# Design review: a minibinder for a bacterial FeS cluster biogenesis domain-containing protein

Target sequence: MSFPVVISKTAVPQIRRLLERKGKPGSFLRIGVKGGGCSGLEYLFALEEVAREGDFVWELDGVVIRLDPKSAKFLDGAALVYTGNLMGGGFAFENPNAERSCGCGTSFTPKRAG

Starting minibinder, 93 residues: DHRVSDRQFDAFVRALVAAVAAAIRAGRSDRELLRIVRRHARRFARRHGVSYQIIILEDDDDVDVQFFQRESRFGRGIRILFREARRELRRRQ

This is the structural model for those sequences.
């Protein structure tokens, strides 16, 4: 069964960087739906080393991503992108029902927060 | 028809950053900080008729919040680094 989420070319290098910085040998990225509010869903990205039964697996050039079947229900047809058009960037899921989203993100670190 | 201006988004960012900073000074946990992020994001989304998503990068203590307006292809987002925010506020004491 194919992987339910399109992993964009913009996301792969950023996932690799995360795995190289924080991962252990054999680590993969788990993506999942944590829950949702009235206007949106929350997602969790975590580095894990132990597969779960029924995981969907995506792999390219040593980057491994796993998605549980329950979360796949909510993410089927979505695309995982990295919005590198702004300083800092960030991960985002593009909805398969939306026209191509022009996801422009503002990355913010509160270094000057009083 | 609802539109989000640069000023409206900037005001949202200022309010969120101020609330997170106050919570850090009050000794609140990361779970409590995330509740603040959720509350501000939900209110902004409801007020302006946009959808949102929150991505929690557990191993980096990062939270990416992205807003999307379906009809306009407009997207705005903010990344909040809880660990860096705590470190910065502690250094200024």
């Amino acid at each position: 069964m194919s992987f339910p989420v399109v992993i964009s070319k913009t996301a792969v290098p950023q996932i690799r960087r995360l795995l190289e910085r924080k991962g252990k040998p054999g680590s993969f990225l788990r993506i999942g739906v944590k829950g949702g509010g009235c206007s949106g869903l929350e997602y969790l990205f975590a580095l894990e080393e132990v597969a779960r039964e029924g995981d969907f697996v995506w792999e390219l050039d040593g980057v491994v991503i796993r998605l549980d079947p329950k979360s796949a229900k909510f993410l089927d047809g979505a695309a995982l992108v990295y919005t590198g058009n702004l300083m800092g960037g960030g991960f985002a899921f593009e909805n398969p029902n939306a026209e191509r989203s022009c996801g422009c993100g503002t990355s913010f670190t509160p270094k000057r927060a009083g | 028809d609802h539109r989000v201006s640069d000023r409206q988004f900037d005001a949202f960012v200022r309010a969120l950053v101020a609330a997170v900073a106050a919570a850090i000074r009050a000794g609140r946990s990361d779970r409590e900080l995330l509740r603040i992020v959720r509350r501000h994001a939900r209110r902004f989304a409801r007020r302006h008729g946009v959808s949102y998503q929150i991505i929690i990068l557990e191993d980096d203590d990062d939270v990416d919040v992205q807003f999307f307006q379906r009809e306009s292809r407009f997207g705005r987002g903010i990344r909040i680094l809880f660990r860096e925010a705590r470190r910065e506020l502690r250094r200024r004491q």

The site centers on the target strand running from Gly40 to Leu47. The binder's first strand pairs with it through backbone hydrogen bonds and rests side chains on a largely aromatic patch formed by target Tyr43, Phe45, Phe91, Ala92 and Phe93. Salt bridges join binder Arg38 to target Glu42 and binder Asp60 to target Lys22.

All structures and binding effects here are computed and would need confirming by experiment. Each mutant is made from, and compared with, the current lead, initially the starting design. A change carries forward only if its mutant becomes the lead.

## Ile54Phe

Binder Ile54, in the first strand, makes backbone hydrogen bonds with target Leu41 and Tyr43 and leans against Glu42. If the binder takes on Ile54Phe, its engagement with the target will likely be severely impaired. The mutant has no dependable binding position. An aromatic ring may fit poorly where a compact, β-branched side chain supports the strand pairing.

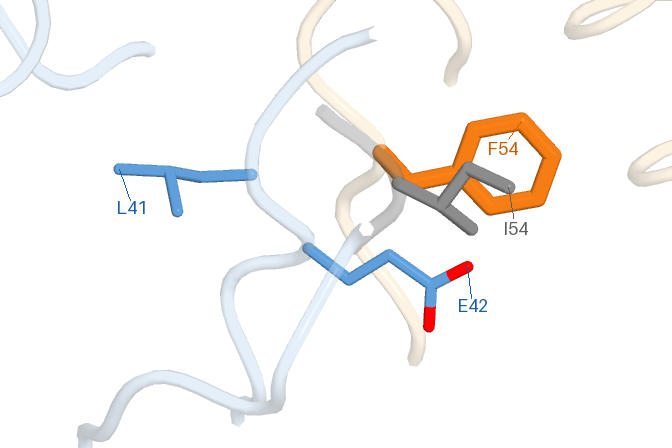
Ile54Phe, with the old side chain in gray, the new one in orange, and target Leu41 and Glu42 in blue. Only one of the repeated predictions is pictured each time, with dashes for its possible hydrogen bonds; only those that persist from model to model count as bonds in the text.

## Gln53Lys

Binder Gln53, also in the first strand, lies against target Tyr43, Ala92 and Phe93 and hydrogen-bonds to the Phe93 backbone. Predicted binding with Gln53Lys worsens sharply, and the complex cannot be modelled reliably. Lysine probably cannot reproduce the amide's hydrogen bond, and it brings a charge to a mostly nonpolar surface.

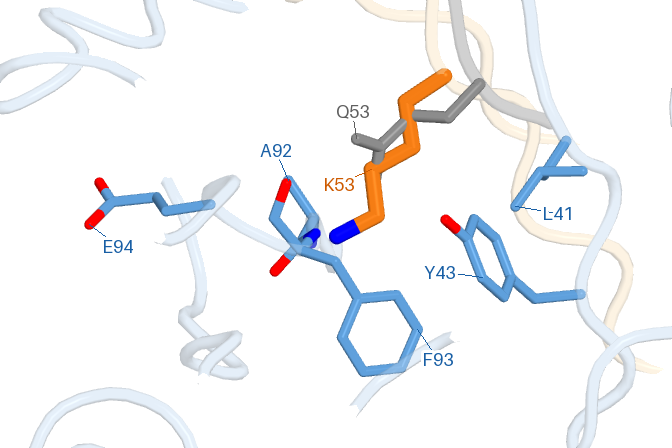
Gln53Lys overlaid on the lead's pose, with target Tyr43, Ala92 and Phe93.

## Glu88Lys

Binder Glu88, in the third helix, has no lasting contact with the target. Once Glu88Lys is made, the binder is expected to grip more loosely than the current lead does. Its placement becomes uncertain, which the contacts do not explain.

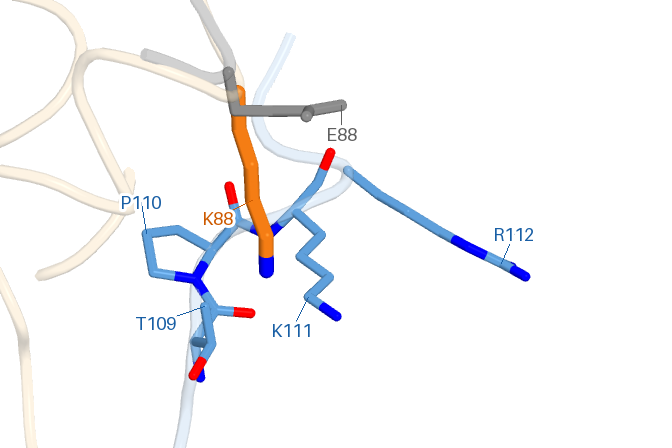
Glu88Lys overlaid on the lead's pose, with target Thr109 through Arg112.

## Gln66Asn

Binder Gln66, in the second strand, only grazes target Thr83, Gly90, Phe91 and Ala92. Once Gln66Asn is introduced, the modelled interaction strengthens, and this mutant becomes the current lead. The binder shifts position, and Asn66 hydrogen-bonds to the backbone of target Phe91. Shortening the side chain by one methylene seems to put the amide at a better distance for that bond.

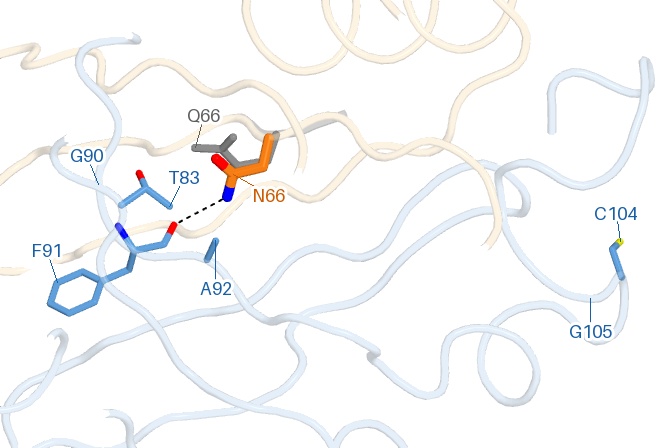
Gln66Asn with target Thr83, Gly90, Phe91 and Ala92.

## Gln53Ser

In the new lead, binder Gln53 still touches target Tyr43 and Phe93 and bonds to the latter's backbone. With Gln53Ser, engagement will likely be greatly impaired. No clear binding mode emerges. Serine is probably too short to reach that backbone, and together with lysine it suggests that both glutamine's length and its amide matter.

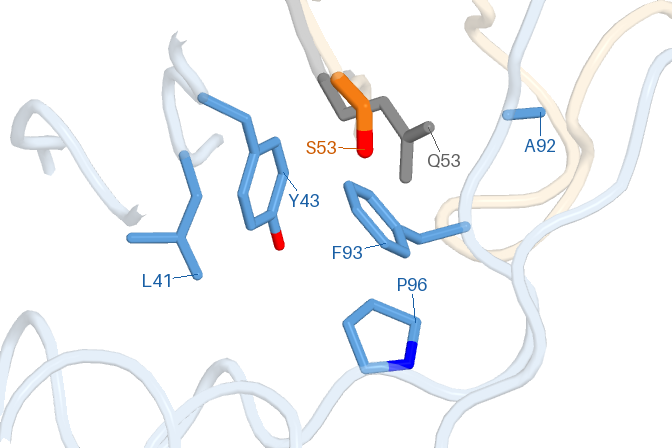
Gln53Ser overlaid on the lead's pose, with target Tyr43 and Phe93.

## Ile56Asp

Binder Ile56, in the first strand, pairs its backbone with target Tyr43 and Phe45 and rests on Lys34 and Leu44. Computed binding with Ile56Asp worsens greatly, leaving the binder without a well-defined placement. Although target Lys34 offers an opposite charge, aspartate gives up hydrophobic packing and is a poor strand former, which likely matters more.

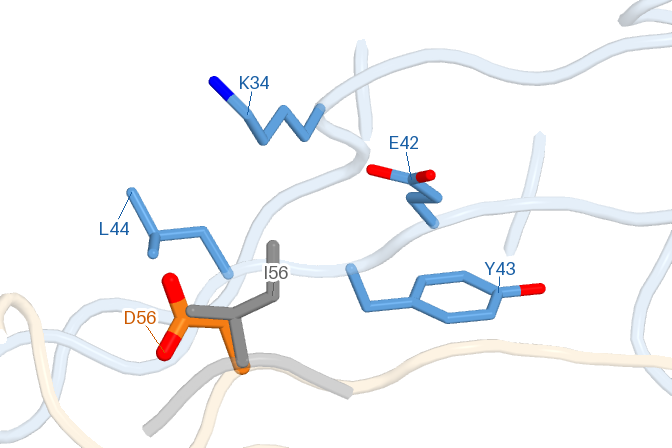
Ile56Asp overlaid on the lead's pose, with target Lys34 and Leu44.

## Ile54Tyr

Binder Ile54 retains its backbone bonds with target Leu41 and Tyr43 and its contact with Glu42. Once Ile54Tyr is made, the predicted grip is far looser than the current lead's. The bound arrangement is unresolved, as with phenylalanine, pointing to ring bulk or lost β-branching as the shared problem.

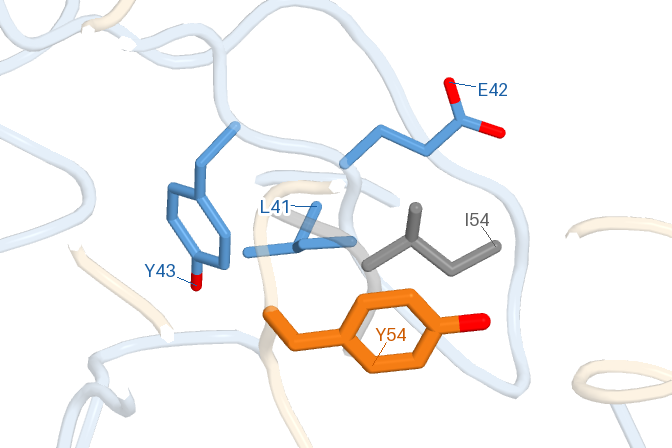
Ile54Tyr overlaid on the lead's pose, with target Leu41, Glu42 and Tyr43.

## Glu71Lys

Binder Glu71 sits in a loop without a consistent target partner. Once Glu71Lys is introduced, the computed interaction persists essentially unaltered, and the lead keeps glutamate. The backbone of Lys71 hydrogen-bonds to target Glu99, but such a peripheral bond may be worth little more than the bonds to water it replaces.

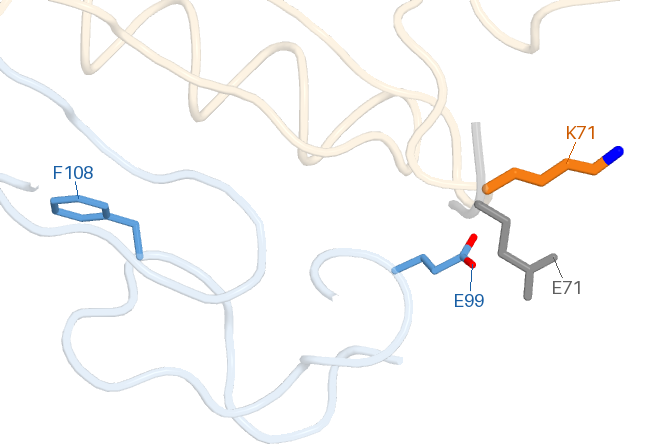
Glu71Lys with target Glu99 and Phe108.

## Ile55Lys

Binder Ile55 points from the first strand into target Tyr43, Phe45, Phe91, Ala92 and Phe93. If the binder takes on Ile55Lys, its engagement will likely be badly impaired. No trustworthy complex results, plausibly because burying a charge in the middle of this hydrophobic patch is costly.

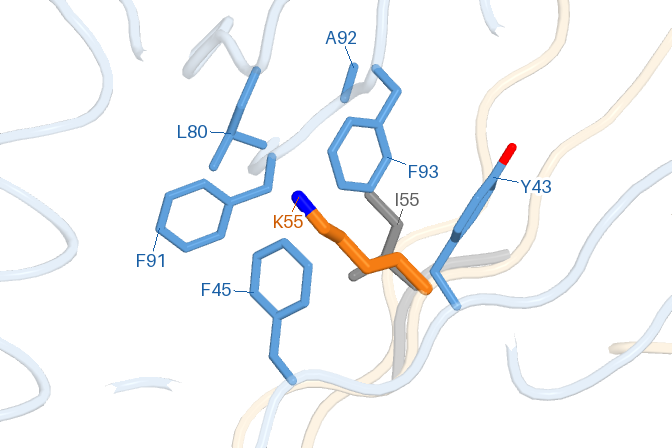
Ile55Lys overlaid on the lead's pose, with target Tyr43, Phe45, Phe91 and Phe93.

## Tyr52His

Binder Tyr52 begins the first strand and covers target Ser39 and Gly40. Binding with Tyr52His is predicted to worsen drastically. The mutant cannot be placed with any certainty. Histidine's smaller, more polar ring may cover these small target residues less well.

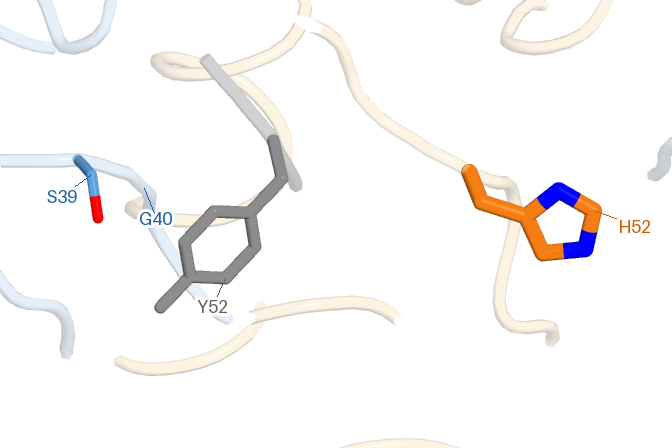
Tyr52His overlaid on the lead's pose, with target Ser39 and Gly40.

## Ser51Asn

Binder Ser51, in the loop before the first strand, touches target Phe108. Once Ser51Asn is made, the binder is expected to hold the target more loosely than the current lead does. Asn51 loses that contact and merely brushes target Gly105 and Thr106. The larger side chain may suit the entry into the strand less well.

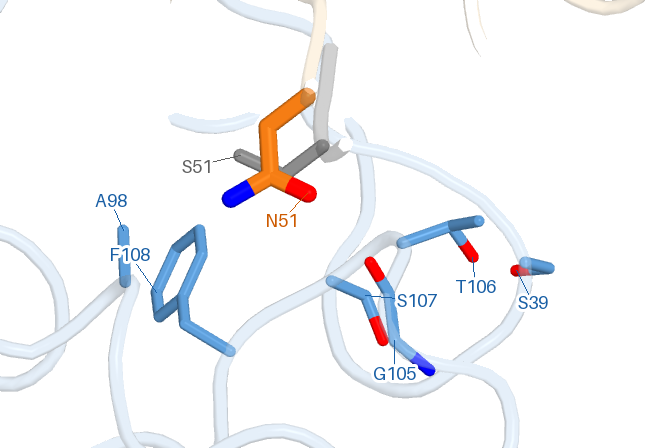
Ser51Asn with target Gly105, Thr106 and Phe108.

## Ser72Gly

Binder Ser72, at the start of the third strand, makes glancing contact with target Asn95. Once Ser72Gly is introduced, the predicted interaction strengthens, giving a new lead that also carries Gln66Asn. Gly72 only skims target Glu94 and Asn95, so contacts do not explain the gain. Glycine's flexibility may ease the turn into the strand.

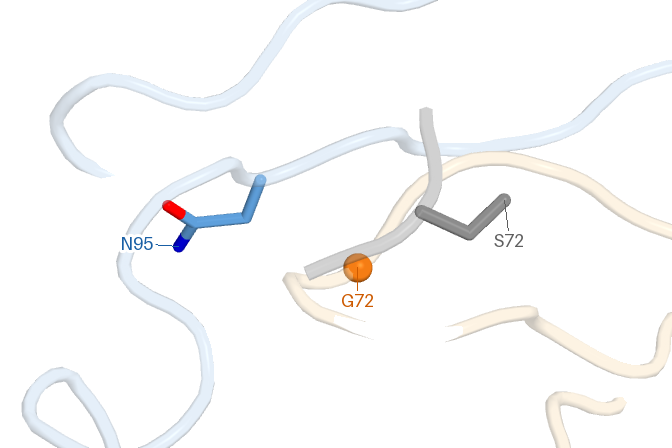
Ser72Gly with target Asn95, the earlier binder overlaid on the new pose.

## Arg31Ser

Binder Arg31, in the second helix, makes no regular target contact. With Arg31Ser, engagement will likely be preserved, and the lead is unchanged. Serine finds no partner either, consistent with a position outside the interface.

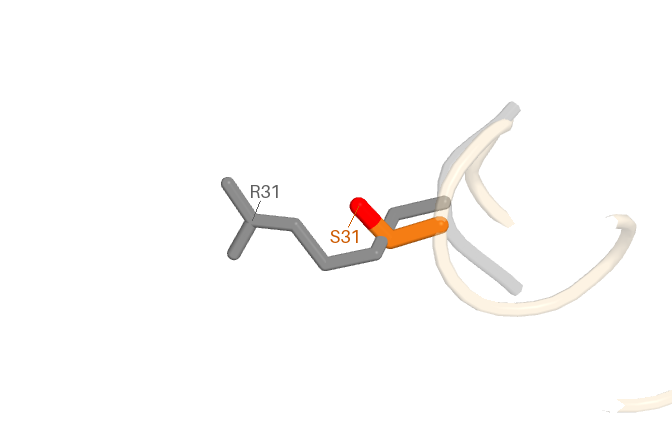
Arg31Ser, with no target residue near enough to draw.

## Asp6Arg

Binder Asp6 lies in the first helix, away from the target. Modelled binding with Asp6Arg holds, so the lead stands. Arginine is also out of contact, and the reversed charge is probably too distant to matter.

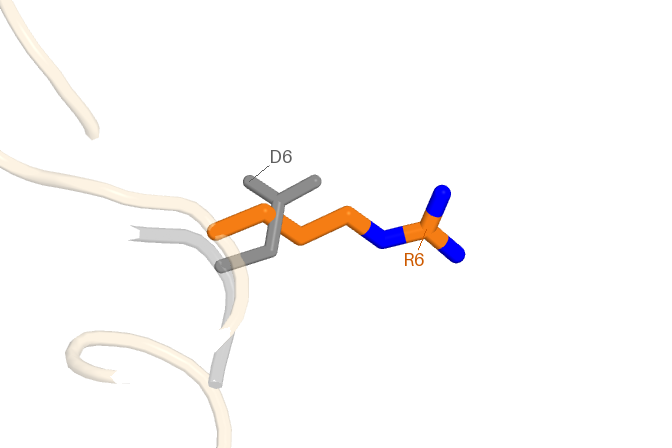
Asp6Arg, with no target residue close enough to show.

## Asp64Phe

Binder Asp64, in the second strand, sits against target Gly90 and hydrogen-bonds to the Phe91 backbone. Once Asp64Phe is made, the binder is predicted to grip far more loosely than the current lead does. The ring contacts both target residues but cannot form the hydrogen bond. The binder also moves: its Asp59 loses a hydrogen bond and packing with target Leu47, and its Asp60 loses a salt bridge to target Arg21. Asp64 therefore appears to help position the whole binder.

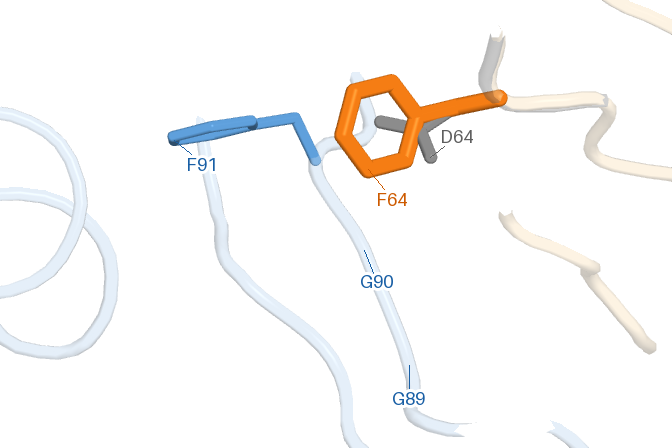
Asp64Phe with target Gly89, Gly90 and Phe91.

## Arg3Pro

Binder Arg3, in the N-terminal loop, has no sustained target contact. Once Arg3Pro is introduced, the interaction is expected to stay much the same, and the change is not kept. Proline also makes no stable contact, and the chain end presumably tolerates its restricted backbone.

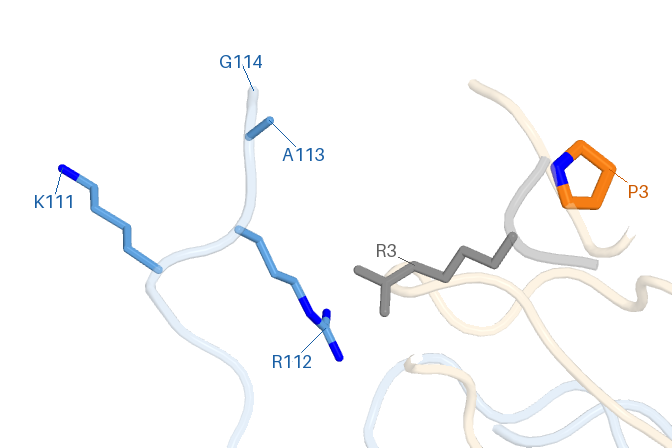
Arg3Pro with target Lys111 through Gly114.

## Arg79Leu

Binder Arg79, in the third strand, lightly touches target Tyr82, Gly89, Gly90 and Phe91. If the binder takes on Arg79Leu, its engagement will likely be strongly impaired. Leucine grazes only target Gly89. Elsewhere, binder Ile54 loses its backbone bond with target Leu41, binder Ile56 leaves target Lys34, and binder Leu57 trades target Phe91 for Leu18. A new salt bridge from binder Asp62 to target Lys22 does not compensate. Arginine's long polar side chain may help keep the sheet seated.

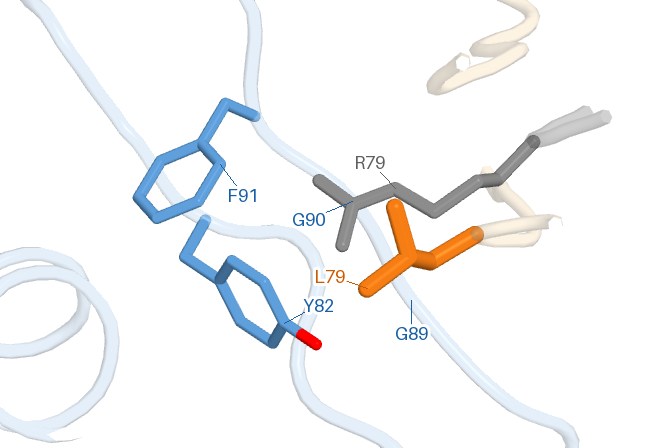
Arg79Leu with target Tyr82, Gly89, Gly90 and Phe91.

## Glu71His

In the current lead, the binder's loop residue Glu71 just reaches target Asn95 and Pro96. Predicted binding with Glu71His holds, and the lead stays. His71 rests on target Glu99 and hydrogen-bonds to it through both backbone and side chain. As with lysine, extra contacts at this rim seem to add little.

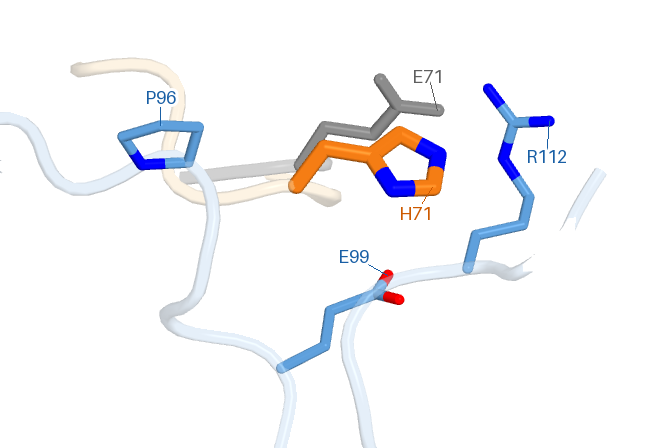
Glu71His with target Pro96, Glu99 and Arg112.

## Ser51Asp

The binder's loop residue Ser51 now has no persistent target contact. Once Ser51Asp is made, the computed grip is looser than the current lead's. Aspartate gains no partner, while binder Arg38 ends up near the like-charged target Lys34. That repulsion may contribute, but the similar result with asparagine suggests that this loop prefers the smaller serine.

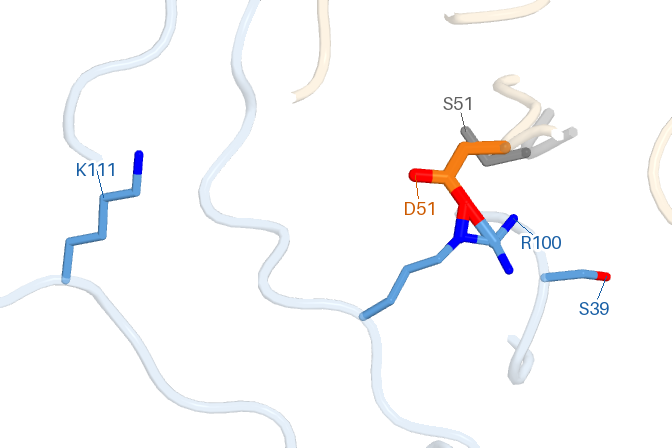
Ser51Asp with target Ser39, Arg100 and Lys111.

## The final design and what the target favors

The best design combines Gln66Asn and Ser72Gly. It is predicted to bind far better than the starting design, with a confidently modelled interface.

Final sequence: DHRVSDRQFDAFVRALVAAVAAAIRAGRSDRELLRIVRRHARRFARRHGVSYQIIILEDDDDVDVNFFQREGRFGRGIRILFREARRELRRRQ

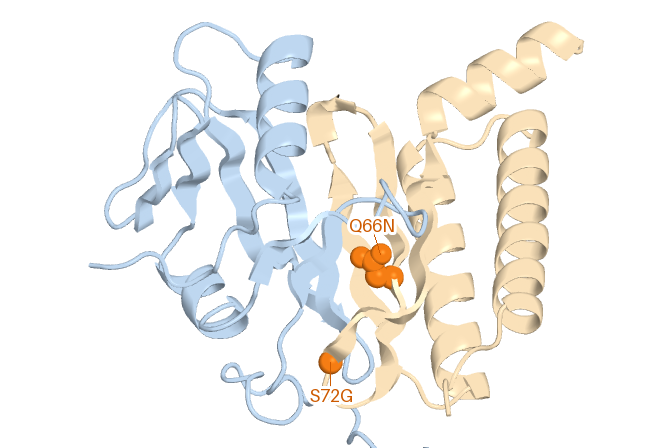
The final complex, with the target in pale blue, the binder in pale orange, and Gln66Asn and Ser72Gly marked by orange spheres.

The predictions favor a binder that extends the target's sheet, with binder Ile54, Ile56 and Glu58 pairing along the backbone of target Leu41, Tyr43 and Phe45. Binder positions 54 to 56 appear to need hydrophobic, β-branched side chains, with Ile55 filling the aromatic patch. Beside them, position 52 favors tyrosine's broad ring, and position 53 an amide long enough to reach the backbone of target Phe93.

Around this core, the models favor short polar side chains at binder positions 64 and 66, both bonding to the backbone of target Phe91, along with serine at 51, glycine at 72 and arginine at 79. Salt bridges from binder Arg38 and Asp60 to target Glu42 and Arg21 accompany these, though neither is tested directly.

In the binder, the predictions argue against aromatics at 54 or 64, lysine at 53, 55 or 88, and aspartate at 56. Positions 3, 6, 31 and 71 tolerate the changes tried without gaining from them. Sparse contact alone does not mark a position as free to vary, since changes at 51, 72, 79 and 88 all alter predicted binding.